The target is a bacterial four helix bundle protein: MAQYEHLPIYKKAYDLTVYIETVVRSFSRYHKYTLGTELRNLSREVLRLIRAANNSEERAPLLQQNRERLEDLKITVRLCKDLKAFANFNAFEQCINQVVDICRQNEGWLRTTLQKGGRPESAVHDREQAERADR

The starting nanobody, numbered sequentially along its chain: QVQLQESGGGLVQAGGSLRLSCTTSGFTFGPLSDSWFRQAPGEEREFVGAIFWDDGSTDYADSVKGRFTISRDNAKNTFYLQMNSLKTEDTAVYYCARLWKPRGSGLKLVWGQGTQVTVSS

All structures and binding effects here are predicted from modelled interfaces, not measured.

## Variant 1

The first variant combines D59→W in CDR2 with L99→S + L109→M in CDR3. The old residues have no assignable contacts, because the starting nanobody cannot be placed reliably on the target. Scoring these edits suggests poorer binding. Placement remains uncertain, leaving the result unexplained.

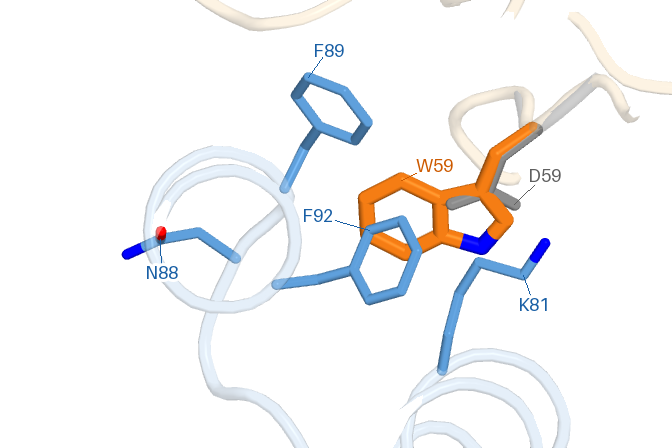
D59→W near target K81, N88, F89 and F92, with the old binder laid onto the new pose (old side chain gray, new orange, target blue). Only one of the repeated predictions is pictured each time, with dashes for its possible hydrogen bonds; the text goes by what most predictions agree on, which may be fewer bonds.

## Variant 2

F52→L replaces a CDR2 aromatic, also without defined contacts. The edit is expected to weaken the complex. No dependable interface emerges to show why, and the starting sequence remains the working design.

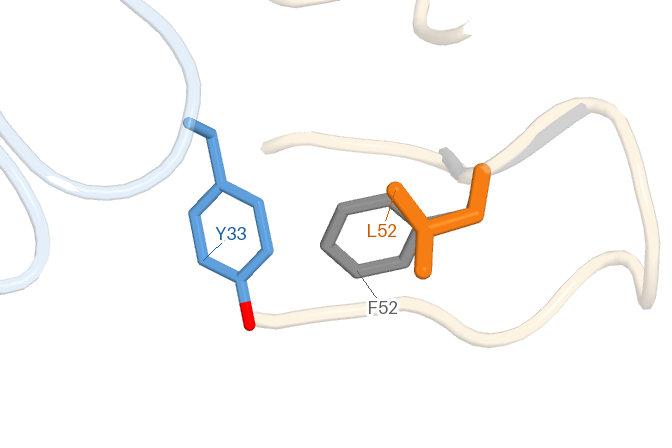
F52→L near target Y33, with the old binder laid onto the new pose.

## Variant 3

D54→S + K101→R + G106→K makes CDR2 and CDR3 more positive, at positions with no established partners. The predicted association deteriorates. The variant has no settled placement to interpret, and is dropped.

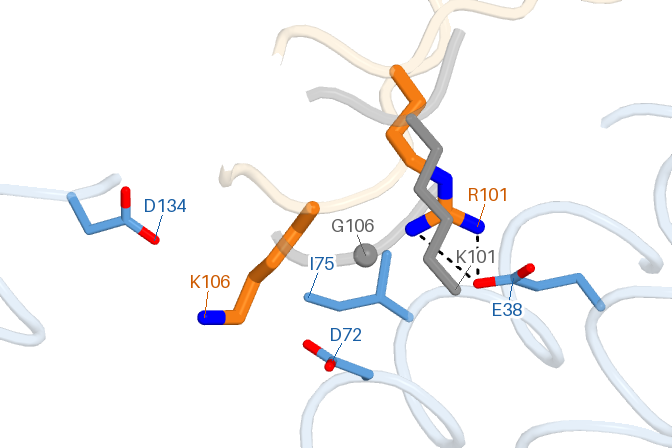
G106→K and K101→R with target E38, D72, I75 and D134.

## Variant 4

S33→G removes a CDR1 side chain whose contacts are likewise undefined. Scoring suggests far better binding. The nanobody now adopts a defined pose, with the G33 backbone hydrogen-bonded to target Y30. Glycine probably makes room for the tyrosine or lets the loop bend around it. This becomes the working design.

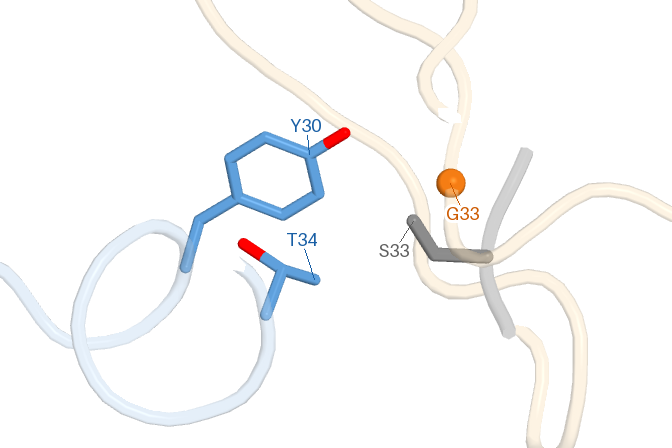
S33→G with target Y30 and T34.

## Variant 5

L107→N replaces a CDR3 leucine that rests against target L35, E38 and L79. It is expected to weaken the complex greatly. The defined pose disappears, plausibly because a polar amide is a poor partner for two target leucines.

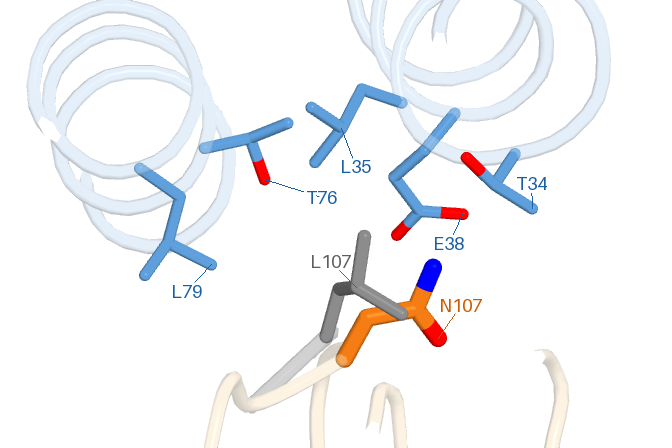
L107→N, laid onto the earlier pose, with target T34, L35, E38, T76 and L79.

## Variant 6

G33→I adds a branched side chain where the CDR1 backbone bonds to target Y30. The modelled association deteriorates sharply. The nanobody can no longer be placed reliably, consistent with there being little room at this position.

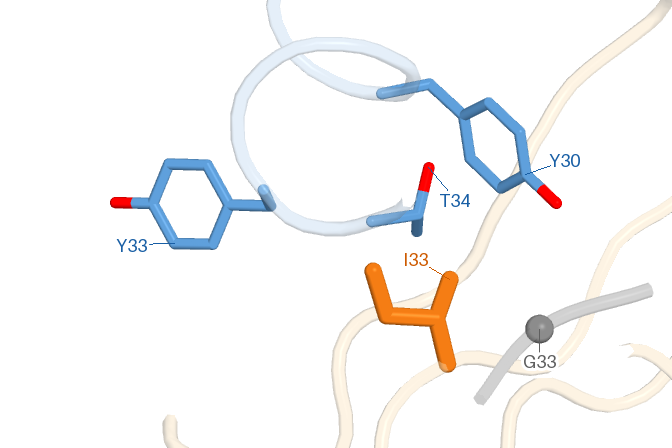
G33→I with target Y30, Y33 and T34.

## Variant 7

L99→I reshapes a CDR3 residue lying against target T34 and L35. Scoring suggests essentially unchanged binding. I99 meets target Y30, L35 and L83, while binder L32 loses target T34 and binder L107 loses target L79. Gains and losses appear to cancel, and the working design keeps leucine.

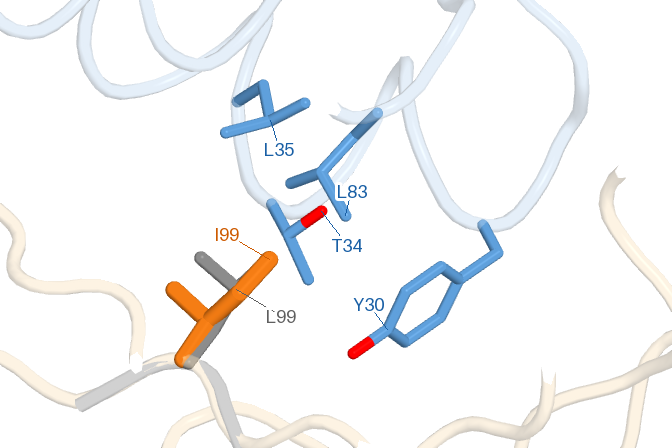
L99→I with target Y30, T34, L35 and L83.

## Variant 8

D59→Y replaces a CDR2 aspartate that touches target Y30 and hydrogen-bonds to its backbone. The edit is expected to weaken the complex. Tyrosine lies along target S28, R29 and Y30, but the backbone bond is gone, as is the bond from binder S57 to target R29. Broader packing apparently cannot repay these polar losses.

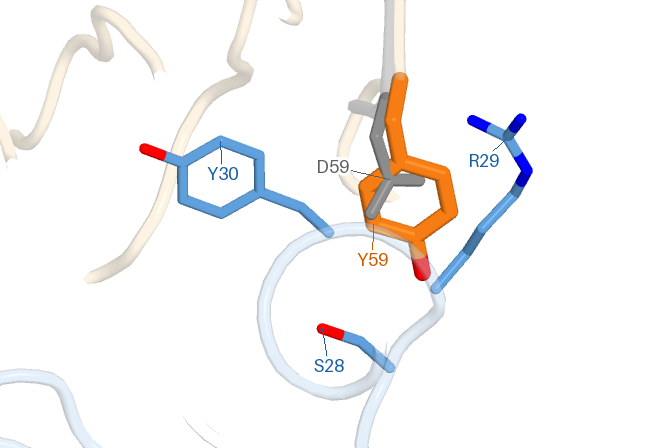
D59→Y with target S28, R29 and Y30.

## Variant 9

A50→M lengthens a CDR2 side chain that sits against target Y30. With it, the predicted association worsens. The pose shifts: M50 reaches target L83, binder F47 trades target Y30 for L83 and K84, and binder F52 gains target H31. Binder G33 loses its hydrogen bond, and binder E44 its salt bridge to target K84. Methionine is probably too long for the original fit.

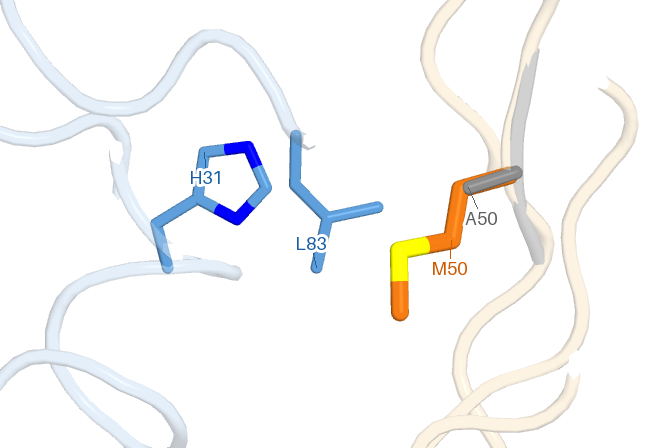
A50→M near target H31 and L83, with the old binder laid onto the new pose.

## Variant 10

S35→L enlarges a CDR1 residue that only grazes target Y30. Scoring suggests far poorer binding. No reliable pose survives, so leucine may crowd a space that only accommodates something small.

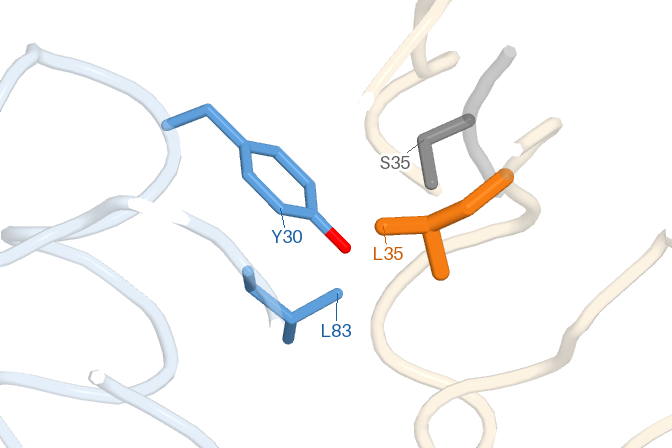
S35→L with target Y30 and L83.

## Variant 11

P31→I + F52→L + S105→R alters all three CDRs, though only F52 has steady partners, target R29, Y30 and Y33. The complex is expected to remain about as strong. L52 retains target Y30 and Y33, R105 brushes target D72, and I31 makes no lasting contact. Binder D55 gains a salt bridge to target R29, perhaps offsetting the loss of the G33 hydrogen bond and of binder F47's contacts with target Y30 and H31. The working design is unchanged.

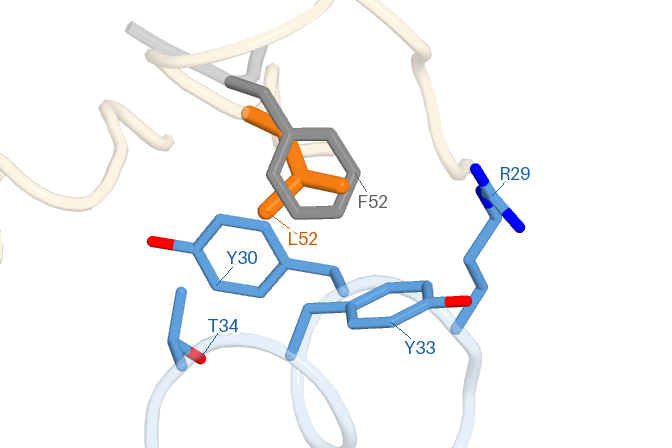
F52→L with target R29, Y30, Y33 and T34.

## Variant 12

F52→L + W100→F + L109→V pairs the same CDR2 edit with two in CDR3. F52 touches target R29, Y30 and Y33, L109 touches target L79 and L83, and W100 has no regular partner. The predicted association improves, and all three edits enter the working design.

L52 keeps target Y30 and Y33, and V109 keeps both leucines. Binder D59 gains a hydrogen bond to target S28, while binder L107 loses target L79. Smaller side chains may let the surfaces settle together, but no single edit can be credited, and F52→L alone was unfavorable in the starting sequence.

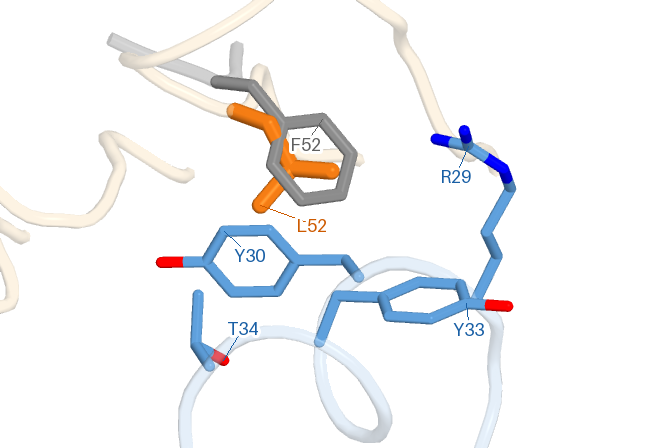
F52→L in this combination, with target R29, Y30, Y33 and T34.

## Variant 13

G33→L + A50→V + I51→V changes three CDR1 and CDR2 residues around target Y30, which lies against A50 and only lightly touches the other two. Scoring suggests much poorer binding. L33 meets target T34, V50 stays on Y30, and V51 has no steady partner. Binder F47, L52 and D59 lose their links to target H31, Y33 and S28, respectively. Crowding around Y30 would fit the earlier edits at 33 and 50, although the contributions cannot be separated.

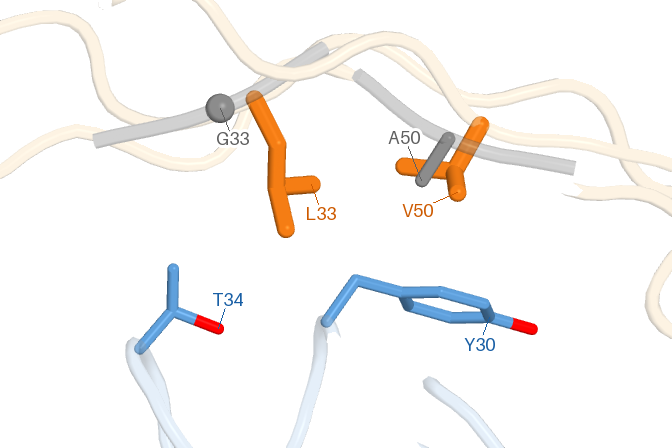
G33→L and A50→V with target Y30 and T34.

## Variant 14

P31→I, now alone, replaces a CDR1 proline with no persistent target contact. It is expected to strengthen the complex, and joins the working design. Isoleucine makes no steady contact either, so the contacts do not explain the gain. A change in loop conformation is one possibility.

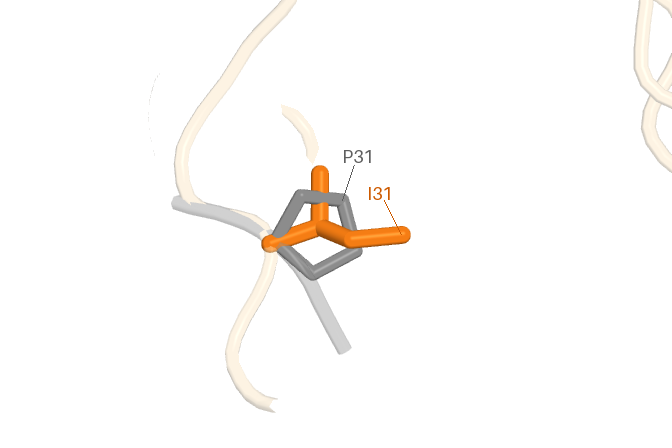
P31→I, with no target residue close enough to be drawn.

## Variant 15

S57→L removes a CDR2 hydroxyl that hydrogen-bonds to target R29. The modelled association seems to hold. Leucine leans against the same arginine, and nonpolar contact presumably substitutes for the bond. The working design retains serine.

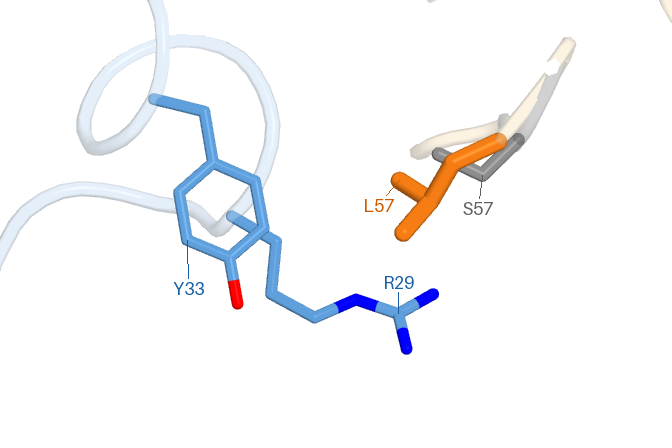
S57→L with target R29 and Y33.

## Variant 16

L99→W puts an indole where the CDR3 leucine meets target T34 and L35. Scoring suggests far poorer binding. The nanobody loses its defined placement. Since isoleucine was tolerated here, excess bulk is the likely cause.

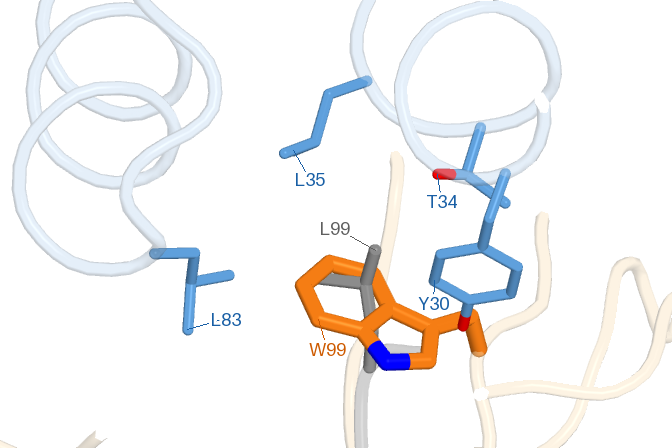
L99→W with target Y30, T34, L35 and L83.

## The resulting interface

The best design is variant 14, which carries P31→I + S33→G + F52→L + W100→F + L109→V and is predicted to bind far better than the start, through a confidently modelled interface.

Its sequence: QVQLQESGGGLVQAGGSLRLSCTTSGFTFGILGDSWFRQAPGEEREFVGAILWDDGSTDYADSVKGRFTISRDNAKNTFYLQMNSLKTEDTAVYYCARLFKPRGSGLKVVWGQGTQVTVSS

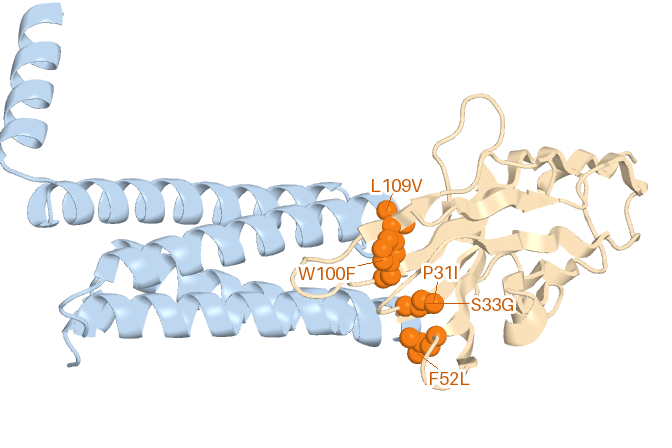
The final complex, with the target pale blue, the binder pale orange and side chains that differ from the start as orange spheres.

The predictions favor a binder that leaves room for target Y30, with glycine at 33, small residues at 35 and 50, and a hydrophobic side chain at 52. Beside this site they favor polar partners: binder D59 hydrogen-bonds to target S28 and the backbone of R29 and Y30, while binder D55 and S57 engage target R29. Position 57 also tolerates leucine.

Along the target's helices, they favor medium-sized aliphatic residues in CDR3: L99 against target T34 and L35, L107 against target L35 and E38, and V109 against target L79. Binder K101 adds a salt bridge to target E38, and binder L32 covers target T34. The nanobody framework also contributes, with F37 and W111 on target L83, F47 on target H31, and F37 and the R45 backbone at target K84.

The changes to avoid, on these predictions, are added bulk at binder positions 33, 35 and 50, tryptophan at 99, a polar residue such as asparagine at 107, and an aromatic in place of D59.